Interviewer: How does a nanobody grip a surface where nonpolar strand residues lie among acidic and basic side chains? That is the problem posed by this site on probable small nuclear ribonucleoprotein G from Arabidopsis thaliana.

The target is: MSRSGQPPDLKKYMDKKLQIKLNANRMVTGTLRGFDQFMNLVVDNTVEVNGNDKTDIGMVVIRGNSIVTVEALEPVGRSS

The starting nanobody is: QVQLQESGGGLVQPGGSLRLSCAASGFTISDYIVGWFRQAPGKEREFVAASIVRTGLTNYADSVKGRFTISTDNAKNTVYLQMNSLNSGDTAVYYCAALSEEDADIIRESDFKYWGQGTQVTVSS

Here is the predicted structure of the unmutated complex.
Amino acid sequence: MSRSGQPPDLKKYMDKKLQIKLNANRMVTGTLRGFDQFMNLVVDNTVEVNGNDKTDIGMVVIRGNSIVTVEALEPVGRSS
Amino acid sequence: QVQLQESGGGLVQPGGSLRLSCAASGFTISDYIVGWFRQAPGKEREFVAASIVRTGLTNYADSVKGRFTISTDNAKNTVYLQMNSLNSGDTAVYYCAALSEEDADIIRESDFKYWGQGTQVTVSS
């Protein structure tokens, strides 16, 4: 059994501010600085949102297996 | 038991280069995220560089971007930090640290579990 569709094309999101939803309804925003084929992300100027609390956490790595959605907060090229 | 051992520190002139090594034992480095951190006297420890070893994804602090390069030799179970164009602001004790890829979903300095003893880098003219 094969997966349908392709992974998102993260190249168009490089250096763009993103909203990233994680497991357990956690969310971060930050600027994409790198990624790999497993959707592990390098994110800078990252703000972690936990309920009403917002915490600046700087440059972080976000594990692809924890990501639910990735959404651009700035205009990007064609989506994939 | 997981152990990390840094080496390659020393005294270097401004503009010079050093390569630090972080040799791992007790685990396979390619299953880990490895980071380099540094601490100057009287300052808090700061992030320098990190890599997801299995995938090669790297990130660097802005202050070292373009001058430092992280790399890996899986056969030697060792991660390197090539430091070029060194200046006095790079003087610090450098630590390597490791975290299993499965241990956290957002990875920051406080999430690294295993730490080496550090190696001193001194840049002086």
């Amino acid at each position: 059994m094969s997966r349908s569709g392709q992974p998102p094309d993260l190249k168009k999101y490089m250096d763009k501010k993103l909203q990233i939803k994680l497991n357990a309804n956690r969310m971060v925003t930050g600027t994409l600085r790198g990624f790999d084929q497993f959707m592990n992300l390098v994110v800078d100027n990252t703000v972690e949102v936990n309920g009403n609390d917002k915490t600046d956490i700087g440059m972080v790595v976000i594990r692809g297996n924890s990501i639910v959605t990735v959404e651009a907060l700035e205009p990007v090229g064609r989506s994939s | 038991q997981v152990q990390l051992q840094e080496s390659g520190g020393g005294l270097v002139q401004p503009g010079g280069s050093l390569r630090l090594s972080c040799a791992a034992s007790g685990f396979t480095i390619s299953d880990y995220i490895v980071g380099w951190f540094r601490q100057a006297p009287g300052k808090e420890r700061e992030f320098v560089a990190a890599s997801i070893v299995r995938t090669g994804l790297t990130n660097y602090a802005d202050s070292v971007k373009g001058r430092f390069t992280i790399s890996t030799d899986n056969a030697k179970n060792t991660v390197y930090l090539q430091m070029n164009s060194l200046n006095s602001g790079d003087t610090a004790v450098y630590y390597c640290a490791a975290l299993s890829e499965e241990d956290a979903d957002i990875i920051r300095e406080s999430d690294f579990k295993y730490w080496g003893q550090g190696t001193q880098v001194t840049v002086s003219s």

Designer: Every structure and outcome here is computed rather than measured. Numbering runs sequentially along each chain, without an antibody scheme, and all mutations are in the binder.

Interviewer: The first round is Glu101Leu in CDR3, where the backbone hydrogen-bonds to target Arg63. What happens?

Designer: It is predicted to bind better and becomes the current lead. The backbone bond persists, so the contacts leave the gain unexplained.

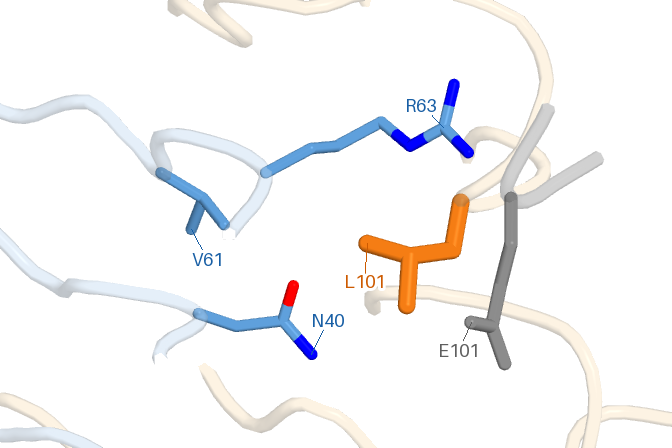
Glu101Leu, with the old side chain gray, the new one orange, and target Asn40, Val61 and Arg63 blue. Dashes in these pictures mark polar contacts in a single prediction; the description keeps to bonds found in a majority of the models.

Interviewer: And Leu101Ala, at that same backbone contact?

Designer: That is expected to be a weaker binder. The bond survives, but binder Ile33 loses target Val61. Leucine's bulk may support neighboring contacts.

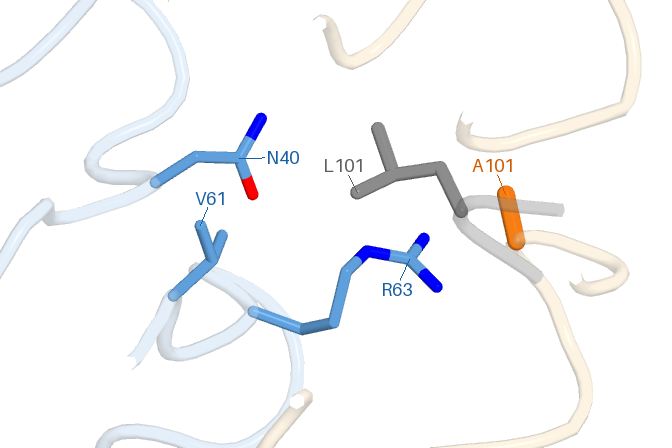
Leu101Ala with target Asn40, Val61 and Arg63.

Interviewer: What about Glu102Gln/Asp105Leu? Glu102 grazes target Arg63, while Asp105 forms salt bridges with target Arg26 and Arg63 and hydrogen-bonds to Ser66.

Designer: The pair is predicted to bind worse. Gln102 has no lasting contact. Leu105 keeps a backbone bond to Arg63 and touches Ser66, but the side-chain polar links go, as does binder Arg108's salt bridge to target Glu48. Losing aspartate's charge is a plausible cause, though neither mutation is isolated.

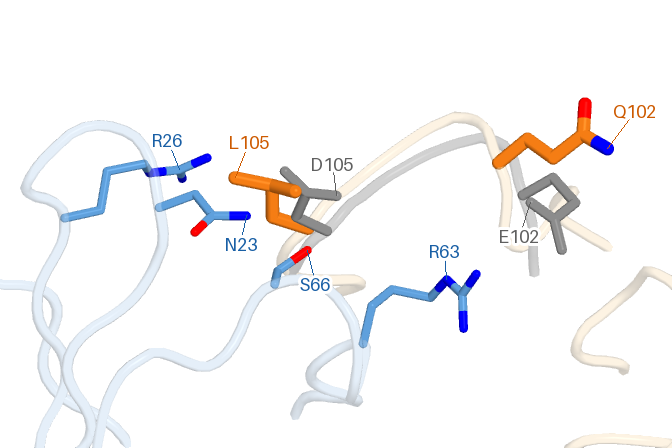
Glu102Gln/Asp105Leu with target Arg26, Arg63 and Ser66.

Interviewer: In CDR2, Thr55 hydrogen-bonds to target Asp36 and touches Phe38. How does Thr55Asn fare?

Designer: It is predicted to bind far worse, and no reliable complex emerges. Perhaps the longer amide cannot stand in for the hydroxyl.

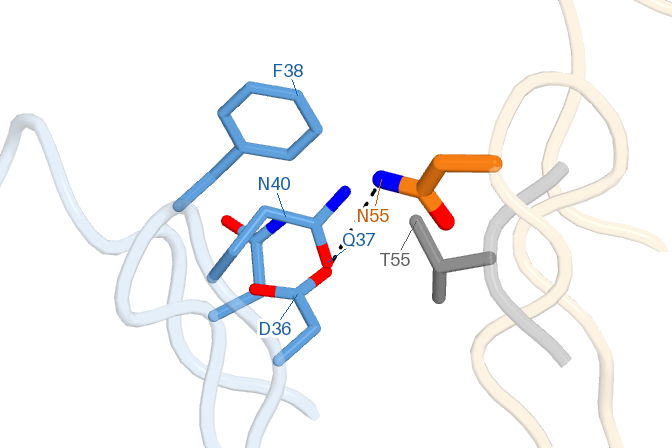
Thr55Asn with target Asp36 and Phe38.

Interviewer: What does Leu101His do, where the backbone meets target Arg63?

Designer: It gives what is expected to be a weaker binder. As with alanine, the bond stays while binder Ile33 loses target Val61. A sizable aliphatic side chain seems preferred.

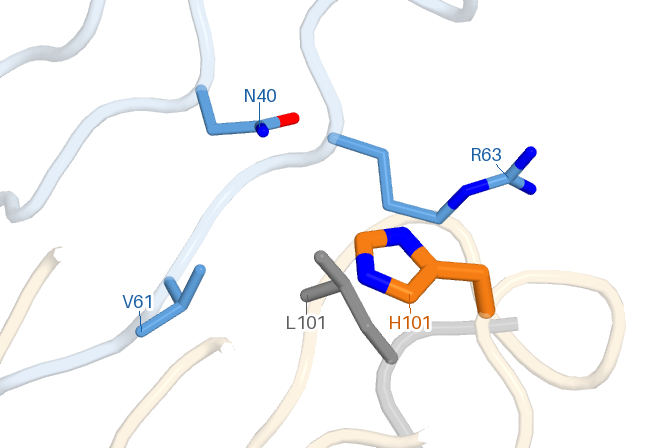
Leu101His with target Asn40, Val61 and Arg63.

Interviewer: CDR2's Asn59 rests against target Arg33 and Val42. What about Asn59Met?

Designer: Predicted to bind better, it becomes the current lead. Methionine reaches Val42, Val61 and the target's own Met59, although binder Ile52 loses Val61. A flexible nonpolar chain probably suits this hydrophobic patch better than an amide.

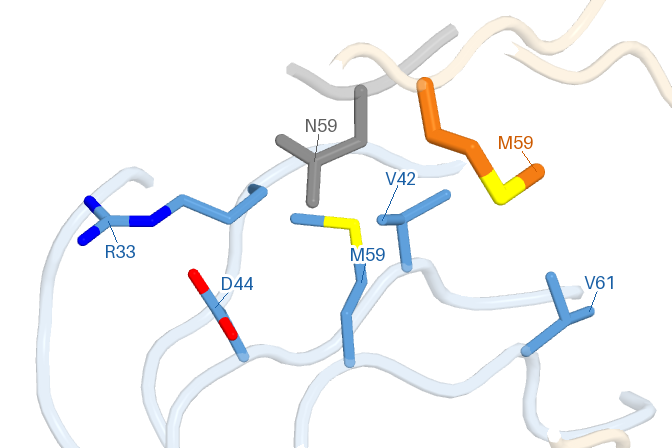
Asn59Met with target Arg33, Val42, Met59 and Val61.

Interviewer: And Ile33Tyr/Arg108Ser? CDR1's Ile33 touches target Val61, while CDR3's Arg108 pairs with target Glu48 and lies against Ile57.

Designer: This is expected to be a weaker binder. Tyr33 keeps Val61, which binder Ile52 regains and binder Ile107 stops leaning on. Ser108 only brushes target Val60. The missing salt bridge may matter, but the two effects cannot be separated.

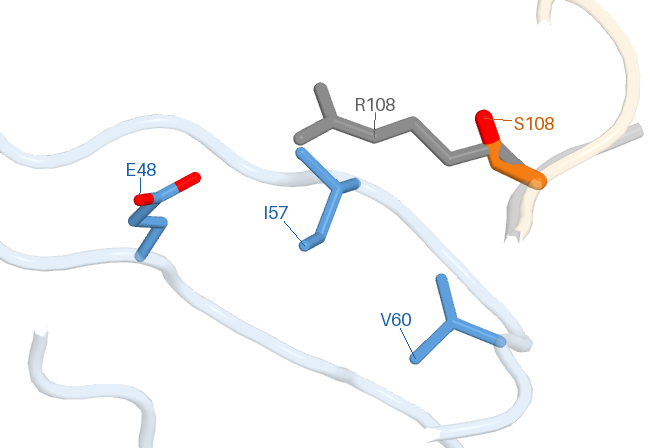
Arg108Ser with target Glu48, Ile57 and Val60.

Interviewer: CDR2's Leu57 nestles against target Gly34, Phe35, Asp36, Asn40 and Val42. CDR3's Ile107 touches target Val61 and bonds to its backbone. What comes of Leu57Ser/Ile107Phe?

Designer: It is predicted to bind far worse, with no dependable placement on the target. Serine may leave a gap, or phenylalanine may fit poorly.

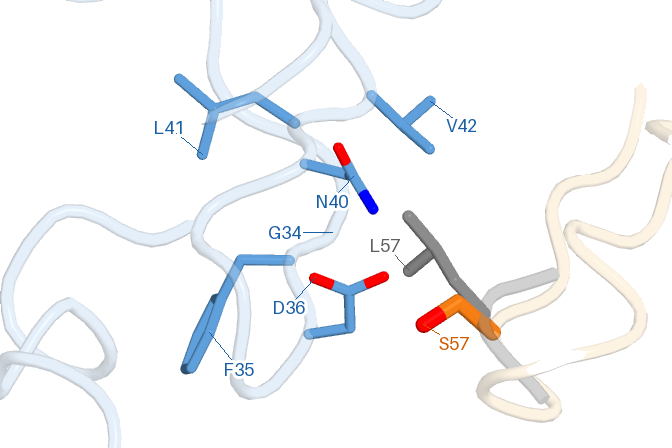
Leu57Ser, overlaid on the earlier design's pose, with target Gly34, Phe35, Asp36 and Val42.

Interviewer: What about Leu57Gly alone, amid those same target residues?

Designer: That is expected to be a far weaker binder, again without a trustworthy complex. Glycine removes the side chain and loosens the backbone, probably costing an anchor.

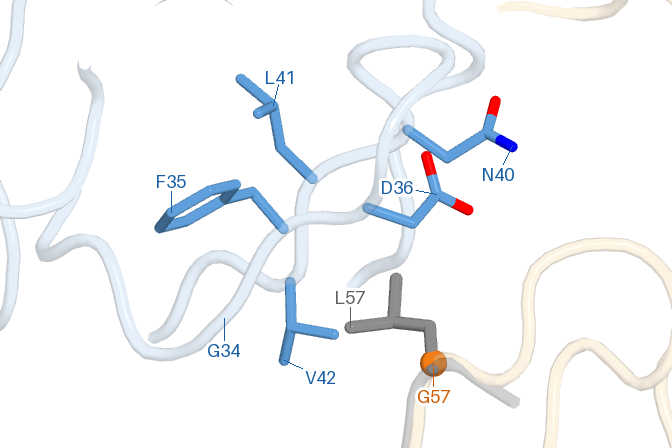
Leu57Gly, overlaid on the earlier design's pose, with target Gly34, Phe35, Asp36 and Val42.

Interviewer: And Leu57Met in that spot?

Designer: It is predicted to bind worse. Methionine keeps most contacts but misses target Gly34, and binder Met59 parts from target Met59. Binder Asp62 also leaves the like-charged target Asp44. Leucine's branched shape seems to matter beyond its hydrophobicity.

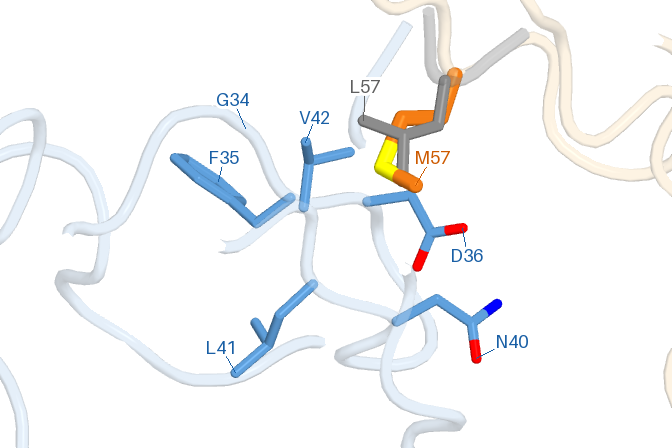
Leu57Met with target Gly34, Phe35, Asp36 and Val42.

Interviewer: CDR3's Ala104 only skims target Arg63. What does Ala104Gln do?

Designer: It is predicted to bind about equally well, so alanine stays. Glutamine also skims Arg63. Binder Leu101 gains contact with that arginine while binder Asp105 loses its hydrogen bond to target Ser66, possibly an even trade.

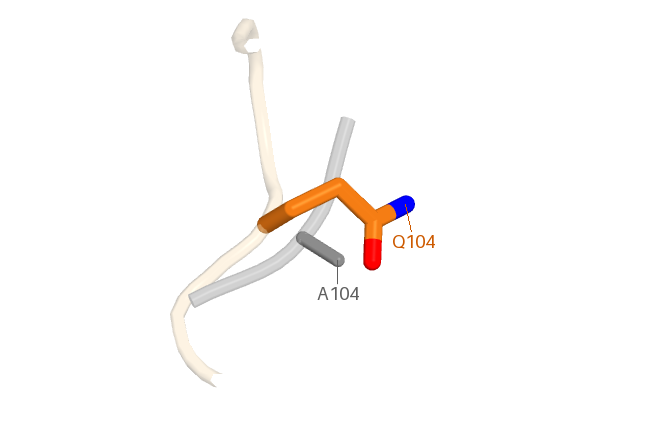
Ala104Gln, with no target residue close enough to draw.

Interviewer: How about Ile107Trp, where isoleucine touches target Val61 and pairs with its backbone?

Designer: The result is expected to be a weaker binder. Tryptophan keeps both interactions and reaches target Arg63, but binder Leu101 loses its backbone bond there. The large ring may displace the loop.

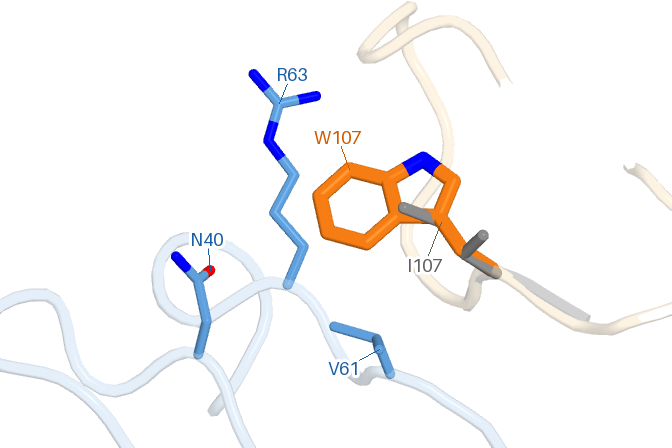
Ile107Trp with target Asn40, Val61 and Arg63.

Interviewer: CDR3's Leu99 has no persistent target contact. What happens with Leu99Ile?

Designer: It is predicted to bind better and becomes the current lead. Ile99 also stays off the target. Binder Thr55 gains target Gln37 and binder Leu101 settles against target Arg63, while binder Ile107 eases off target Val61. The effect is presumably indirect, perhaps through loop shape.

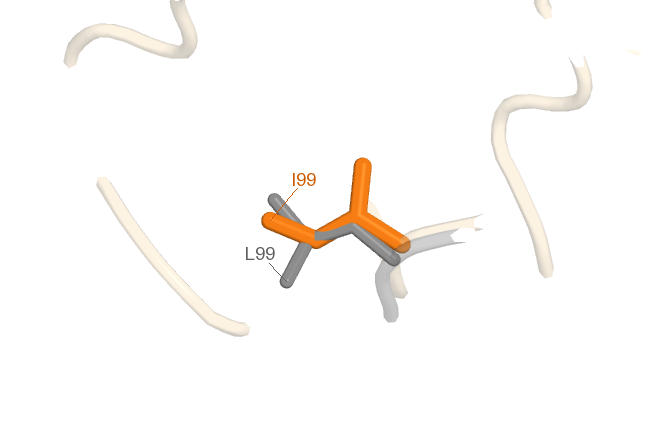
Leu99Ile, with no target residue close enough to draw.

Interviewer: In the same loop, Ile106 sits against target Leu22 and Val60. And Ile106Leu?

Designer: That is predicted to bind worse. Leucine keeps Val60 but trades Leu22 for target Ile57 and Ile62, and binder Thr55 loses target Gln37. Where the side chain branches appears to matter.

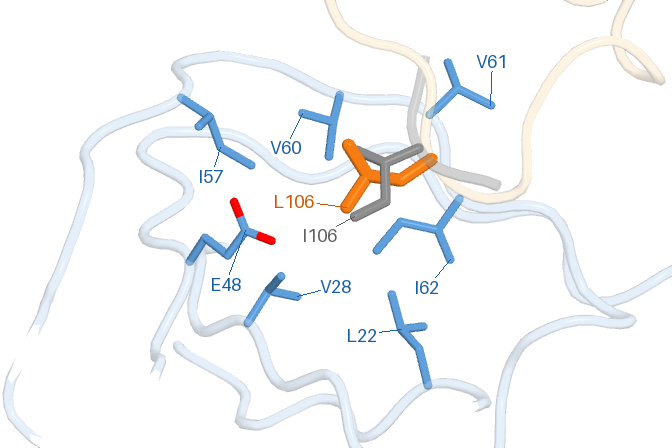
Ile106Leu with target Leu22, Ile57, Val60 and Ile62.

Interviewer: Binder Thr55 now touches target Gln37 and Phe38 while hydrogen-bonding to Asp36. What about Thr55Ile?

Designer: It is expected to be a far weaker binder. Isoleucine touches only Asp36, without the hydrogen bond. Binder Ile52 loses target Asn40, and target Arg63 loses its packing with binder Leu101 and salt bridge with Asp105. A nonpolar group probably cannot satisfy Asp36's carboxylate as the hydroxyl does.

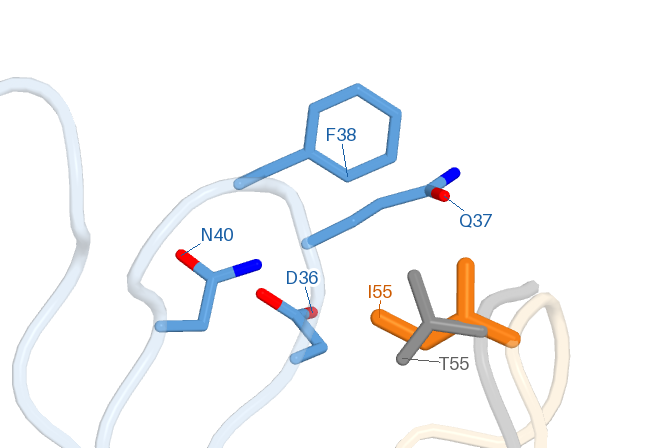
Thr55Ile with target Asp36, Gln37 and Phe38.

Interviewer: How does Leu101His fare in the current lead, where leucine lies against target Arg63?

Designer: It is again predicted to bind worse. Histidine makes a backbone bond to Arg63 in place of that packing, and binder Thr55 loses target Gln37. This fits the apparent aliphatic preference.

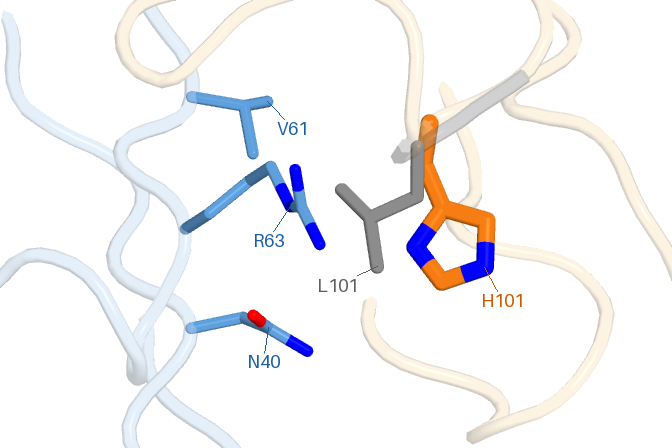
Leu101His with target Asn40, Val61 and Arg63.

Interviewer: And Thr55Ser/Ala104Lys? Thr55 bonds to target Asp36 and touches Gln37 and Phe38, while Ala104 hardly reaches target Arg63.

Designer: Together they are predicted to bind better, and both carry forward. Serine keeps the Asp36 bond and Phe38 contact but drops Gln37, while lysine merely grazes Arg63. Retaining a small hydroxyl probably makes serine acceptable, but the contacts do not explain the gain, and neither mutation can take sole credit.

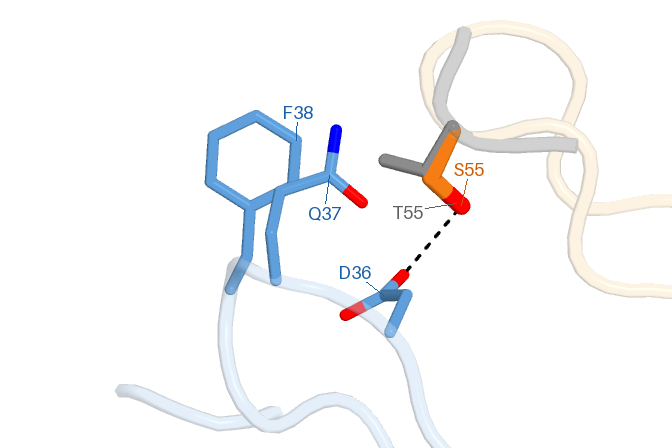
Thr55Ser with target Asp36, Gln37 and Phe38.

Interviewer: Which design comes out best overall?

Designer: The one carrying Thr55Ser/Asn59Met/Leu99Ile/Glu101Leu/Ala104Lys, which is expected to be a far stronger binder than the start.

Its sequence is: QVQLQESGGGLVQPGGSLRLSCAASGFTISDYIVGWFRQAPGKEREFVAASIVRSGLTMYADSVKGRFTISTDNAKNTVYLQMNSLNSGDTAVYYCAAISLEDKDIIRESDFKYWGQGTQVTVSS

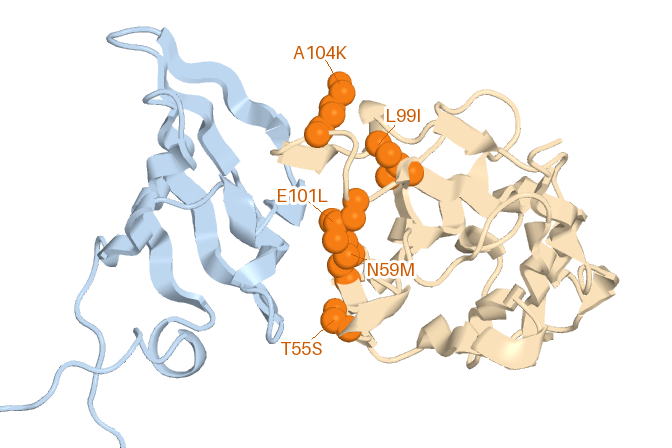
The final complex, with the target pale blue, the binder pale orange and the changed side chains as orange spheres.

Interviewer: So what does this target want from a binder?

Designer: In CDR2, the predictions favor a small hydroxyl at 55 for target Asp36, leucine at 57 against target Gly34 through Asp36, and methionine at 59 on the target's Val42, Met59 and Val61 patch.

In CDR3, they favor leucine at 101 beside target Arg63, isoleucine at 106 against target Leu22 and Val60, and isoleucine at 99 behind the interface. Binder Asp105 and Ile107 pair with the target backbone, while Asp105 and Arg108 complement the charges of target Arg26 and Glu48, though support for those charges comes from paired mutations.

The predictions argue against shrinking binder position 57, removing the hydroxyl at 55 or placing tryptophan at 107. Even similar nonpolar side chains differ here, so shape appears to count as well as chemistry.